Mutating a minibinder against a nuclease

The target is a nuclease with this sequence: MDRKRELKQLYKEMKFDTGVFIIKNDITKKIYLGKSNDIKSKFNSLKFQLGAGSCMIKELNNEWKKYGEKAFTFEVLELIKHDDNKTEKDYLEELDILEMVWLEKLKEDNTYEIYSI

The starting minibinder has this sequence: SREEIRDLAYGIIDHLRDKALAELREELRRRGLPVAPDAPAPELAEIVARRPEAEAVEILEEFAPKAQ

All structures and binding effects here are computed predictions, not measurements.

1. Problem: For binding to the target, is Leu16Phe + Ala64Phe an upgrade or a downgrade on the starting design, our parent sequence? Solution: A predicted downgrade. In the parent, binder Leu16 has no lasting contact, and Ala64 only grazes target Leu7, Leu10 and Met14. A larger hydrophobic side chain might seem to suit that patch, but the variant cannot be placed reliably on the target, and neither mutation can be singled out.

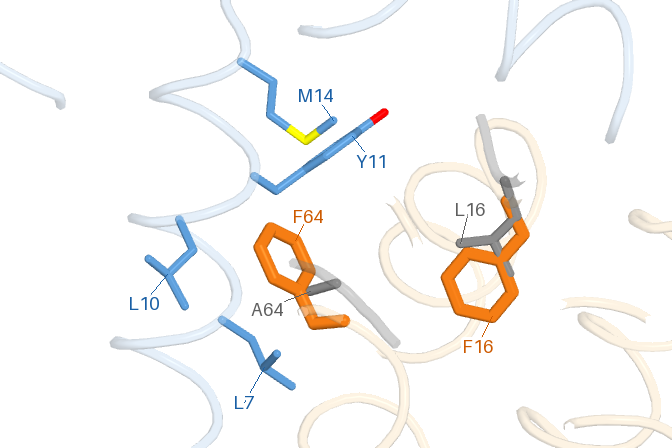
Ala64Phe and Leu16Phe are shown with target Leu7, Leu10, Tyr11 and Met14, with old side chains gray, new ones orange and target residues blue. Only one of the repeated predictions is pictured each time, with dashes for its possible hydrogen bonds; the text follows the consensus of the predictions, so the two can differ.

2. Problem: After Glu4Gln + His15Ile + Ala67Ile, how well does this binder bind? Solution: Less well than before, the prediction says. In the parent, binder Glu4 forms salt bridges with target Lys4 and Lys8, His15 lies against target Phe16 and hydrogen-bonds to target Asp38, and Ala67 touches target Met14. The variant has no dependable pose. Losing both a charge and a hydrogen-bonding side chain may be why.

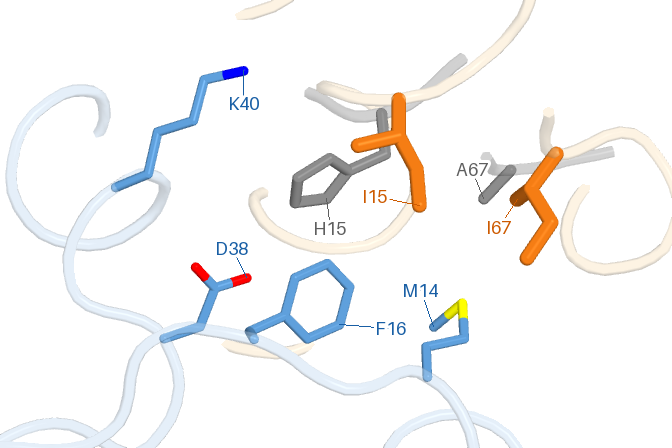
His15Ile and Ala67Ile are shown with target Met14, Phe16, Asp38 and Lys40.

3. Problem: Is it correct to say that Asp14Lys outperforms the parent sequence? Solution: No; it is predicted to underperform. Binder Asp14 rests against target Ser41 and Asn44, hydrogen-bonding to the latter. Lysine is longer and oppositely charged, and with this mutation alone the binder's placement becomes uncertain.

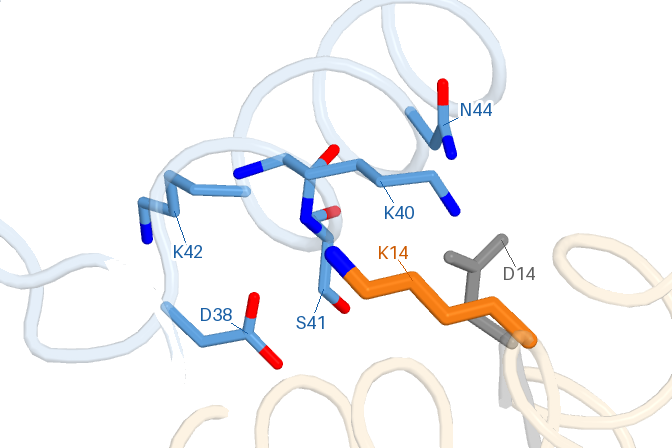
Asp14Lys is laid onto the parent's pose beside target Asp38, Lys40, Ser41, Lys42 and Asn44.

4. Problem: How does Leu16Phe alone stack up against the parent sequence? Solution: Behind it in predicted binding. Binder Leu16 sits in a loop without a regular target partner, and the variant finds no convincing pose. The contacts do not explain the loss.

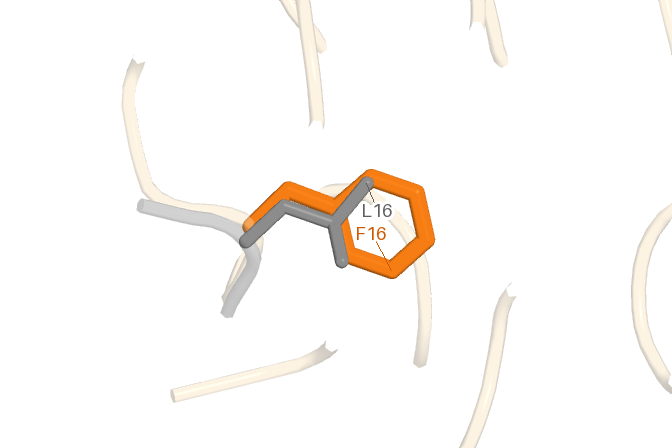
Leu16Phe is shown with no target residue close enough to draw.

5. Problem: Is Asp14Lys + Ala41Tyr an upgrade or a downgrade? Solution: A predicted upgrade, and it becomes the parent sequence. In binder helix 3, Tyr41 packs against target Asn44, where alanine had no stable contact. Binder Lys14 stays against target Ser41 and now makes a backbone hydrogen bond with target Asn44. Nearby contacts shift: binder Tyr10 and Gly11 lose their backbone bonds to target Ser41, while binder Ile12, His15 and Leu16 gain contacts with target Tyr11, Ser41 and Asn44, respectively. Since Asp14Lys alone does worse, the tyrosine probably makes the difference, by itself or together with the lysine.

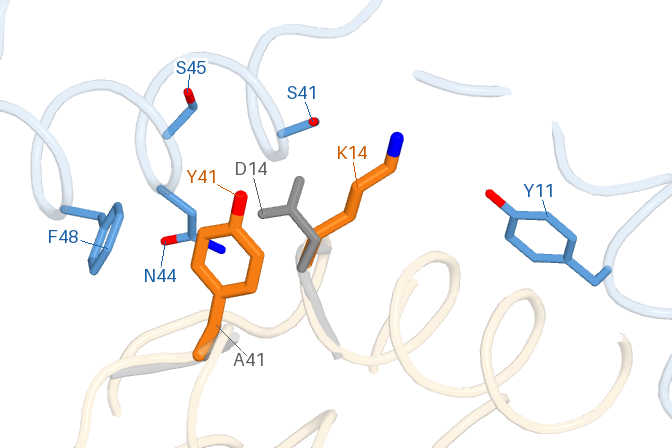
Asp14Lys + Ala41Tyr is shown with target Tyr11, Ser41, Asn44, Ser45 and Phe48, with the earlier binder laid onto the variant's pose.

6. Problem: After Leu16Phe + Pro34Arg, how well does the binder bind? Solution: It is expected to bind less well. Binder position 16 keeps its backbone hydrogen bond with target Asn44, and position 34 has no steady partner either way. Binder Glu61 now lies near the like-charged target Glu6. That repulsion, or a loop loosened by losing proline, could contribute.

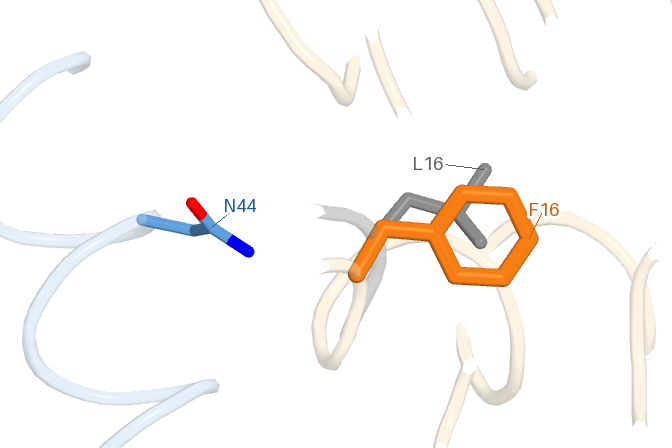
Leu16Phe is shown with target Asn44.

7. Problem: Is it correct that Glu61Thr outperforms the parent sequence? Solution: No; its predicted binding is far worse. Binder Glu61, in helix 4, lies against target Arg3 and forms a salt bridge with it. Short, neutral threonine cannot supply that pairing, and no reliable pose emerges. In this background, apparently, nothing makes up for the loss.

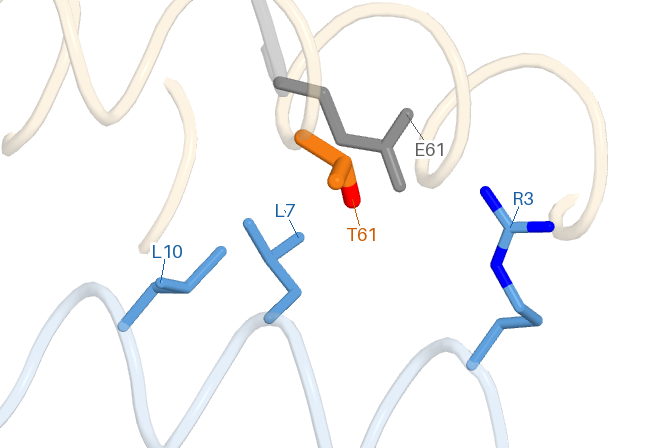
Glu61Thr is shown with target Arg3, Leu7 and Leu10.

8. Problem: How does Asp7Glu + Leu16Phe + Ala64Phe stack up against the parent sequence? Solution: Far behind it, as modelled. In this parent, binder Asp7 has no persistent contact, Leu16 has its backbone bond with target Asn44, and Ala64 skims target Leu7, Leu10 and Met14. All three side chains grow, so crowding is possible, but the variant's placement is too uncertain to tell.

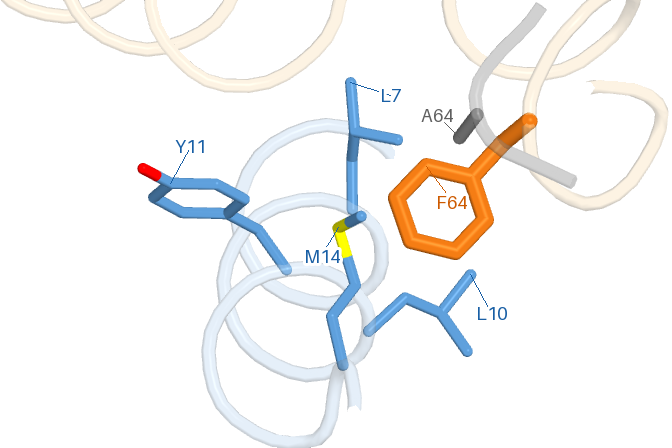
Ala64Phe is shown with target Leu7, Leu10, Tyr11 and Met14.

9. Problem: Is Glu4Asp + His15Tyr + Leu60Trp an upgrade or a downgrade? Solution: A large predicted downgrade. All three binder positions work at the interface: Glu4 pairs with target Lys4 and Lys8, His15 meets target Phe16, Asp38 and Ser41, and Leu60 covers target Leu7. The variant has no trustworthy pose. Aspartate may be too short or the rings too bulky, but their effects cannot be separated.

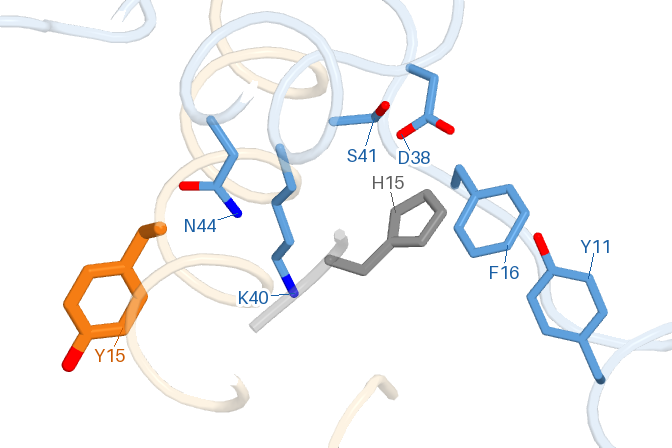
His15Tyr is laid onto the parent's pose among target Tyr11, Phe16, Asp38, Lys40, Ser41 and Asn44.

10. Problem: After Asp7Glu alone, how well does the binder bind? Solution: Less well, by prediction. Neither acid at this helix 1 position holds a target contact, and binder Tyr41 even gains packing against target Ser45. The contacts leave this result unexplained.

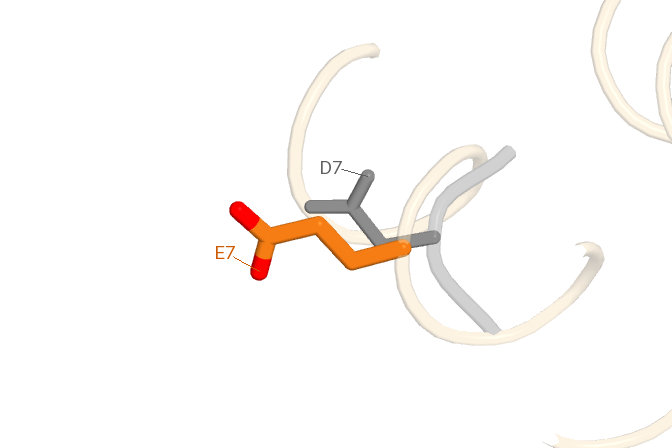
Asp7Glu is shown with no target residue near enough to draw.

11. Problem: Is it correct that Ala54Glu outperforms the parent sequence? Solution: No; predicted binding is on par, and the parent stays. Neither side chain at this position in binder helix 4 engages the target, which may be why the added charge matters little.

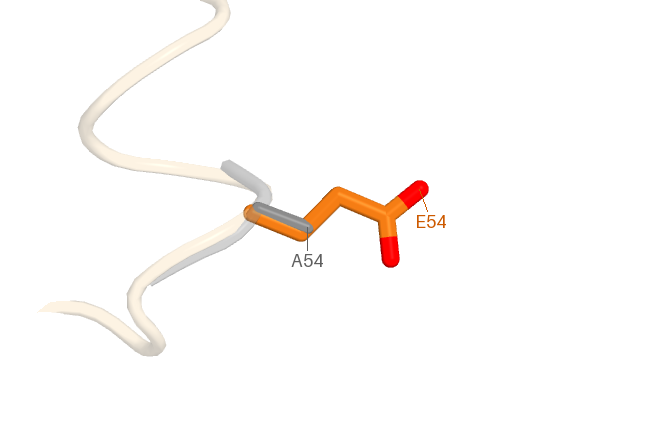
Ala54Glu is shown with no target residue in drawing range.

12. Problem: How does Ile12Ser stack up against the parent sequence? Solution: Far behind it in computed binding. Binder Ile12, in helix 1, nestles against target Leu7 and Tyr11. Small, polar serine probably leaves those hydrophobic surfaces poorly covered, and the variant lacks a well-defined pose.

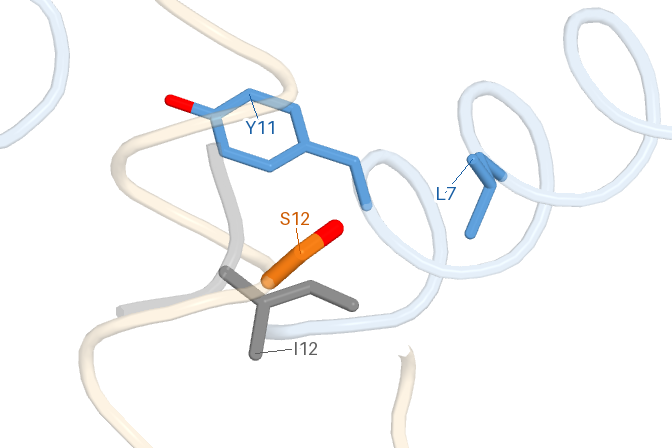
Ile12Ser is shown with target Leu7 and Tyr11.

13. Problem: Is Lys19Glu an upgrade or a downgrade? Solution: A predicted upgrade, so Glu19 joins the parent sequence. Neither residue at this site in binder helix 2 makes a lasting target contact, so the contacts offer no explanation. One possibility is that a more negative binder suits this lysine-rich target surface at longer range.

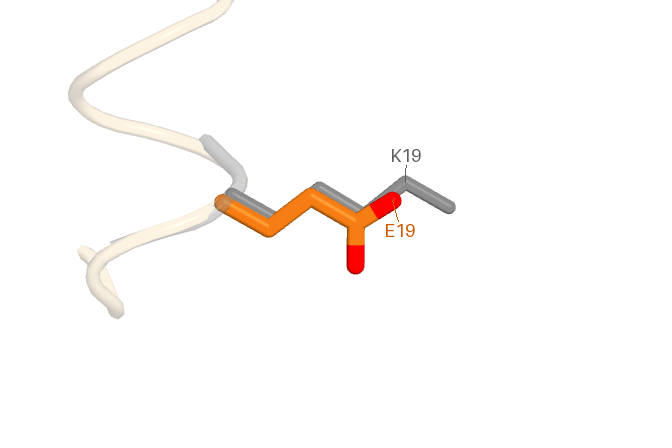
Lys19Glu is shown with no target residue close enough to include.

14. Problem: After His15Ala, how well does the binder bind? Solution: It is predicted to bind far less well. Binder His15 fits against target Phe16, Asp38 and Ser41 and hydrogen-bonds to that aspartate. With alanine, no secure pose remains, suggesting that the ring's packing, its polar bond or both matter greatly.

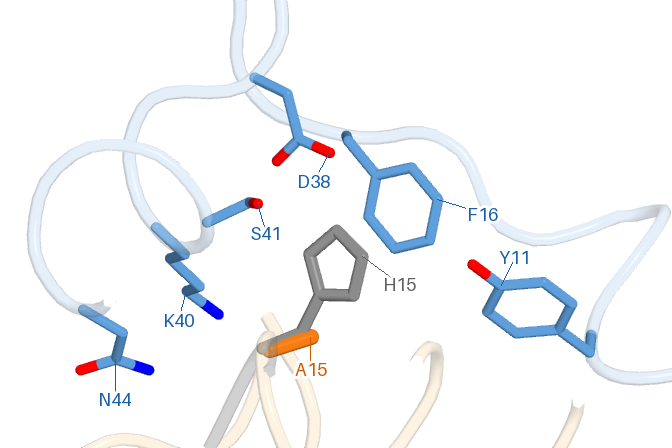
His15Ala is laid onto the parent's pose among target Tyr11, Phe16, Asp38, Lys40, Ser41 and Asn44.

15. Problem: Is it correct that Leu16Phe + Glu61Thr + Ala64Phe outperforms the parent sequence? Solution: Yes, it is predicted to, and all three mutations are carried forward. Binder Phe64 packs against target Leu10, Tyr11 and Met14, a patch that alanine hardly reached. Binder Thr61 gives up the salt bridge with target Arg3 and just brushes target Leu7, while binder Phe16 keeps the backbone bond with target Asn44. Binder His15 gains packing against target Met14 and Lys40, as binder Ala67 and Gln68 lose theirs against that methionine. Each of these mutations appears in earlier losing variants, so context matters. Perhaps the smaller Thr61 lets Phe64 settle, though Glu19 is also new since those trials.

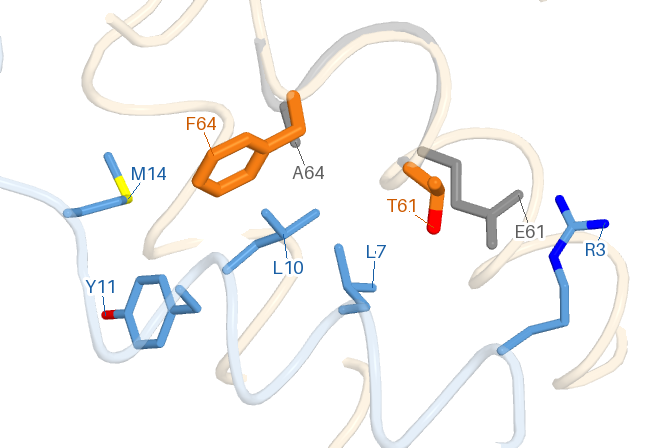
Ala64Phe and Glu61Thr are shown with target Arg3, Leu7, Leu10, Tyr11 and Met14.

16. Problem: How does Ser1Gln + Tyr41Thr + Ala67Gln stack up against the parent sequence? Solution: Far behind it in predicted binding. Binder Gln1 gains a hydrogen bond to target Lys4, Thr41 still touches target Asn44, and Gln67 loses alanine's faint contact with target Met14 and Lys40. Elsewhere, binder Leu8 stops packing against target Leu7, and binder Gln68 loses its backbone bond with target Lys40. These losses and the missing tyrosine ring may outweigh the gains, but no single mutation can be blamed.

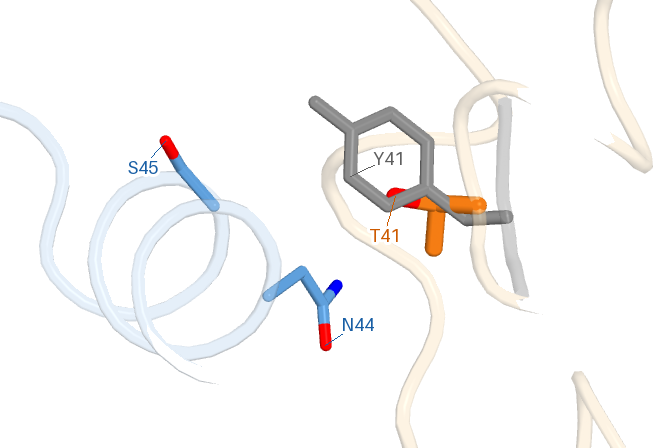
Tyr41Thr is shown with target Asn44 and Ser45.

The best design comes from trial 15 and carries Asp14Lys + Leu16Phe + Lys19Glu + Ala41Tyr + Glu61Thr + Ala64Phe. It has a confidently modelled interface and is predicted to bind far better than the starting design.

Its sequence is: SREEIRDLAYGIIKHFRDEALAELREELRRRGLPVAPDAPYPELAEIVARRPEAEAVEILTEFFPKAQ

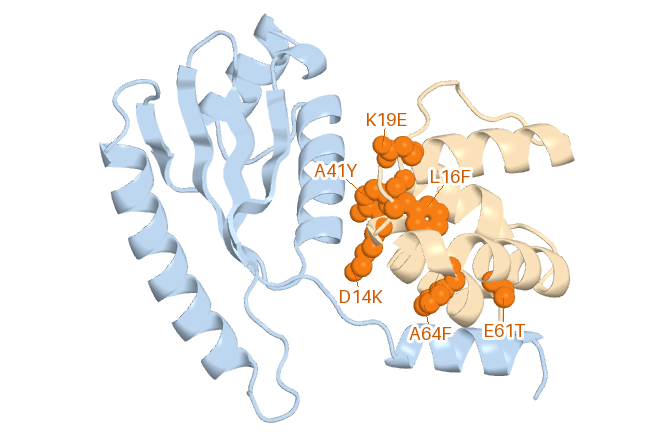
The whole final complex shows the target in pale blue and the binder in pale orange, with side chains that differ from the start as orange spheres.

What, then, does this target want from a binder? The predictions favor hydrophobic side chains over target Leu7, Leu10, Tyr11 and Met14, supplied by binder Leu8, Ile12, Leu60 and Phe64. Around them, the favored design sets acids against lysines: binder Glu4 with target Lys4 and Lys8, binder Glu53 with target Lys4, and binder Asp18 with target Lys47. Binder His15 provides a compact polar ring that both packs against target Phe16 and bonds to target Asp38. Binder Tyr41 covers target Asn44, while binder Pro40 and Pro42 meet target Phe48. Away from direct contact, glutamate is favored over lysine at binder position 19.

The predictions argue against a small polar residue at binder position 12 and against stripping the ring from position 15. They also disfavor Asp14Lys, Leu16Phe and Glu61Thr as lone mutations, although each belongs to a favored combination that brings a new aromatic ring onto the target.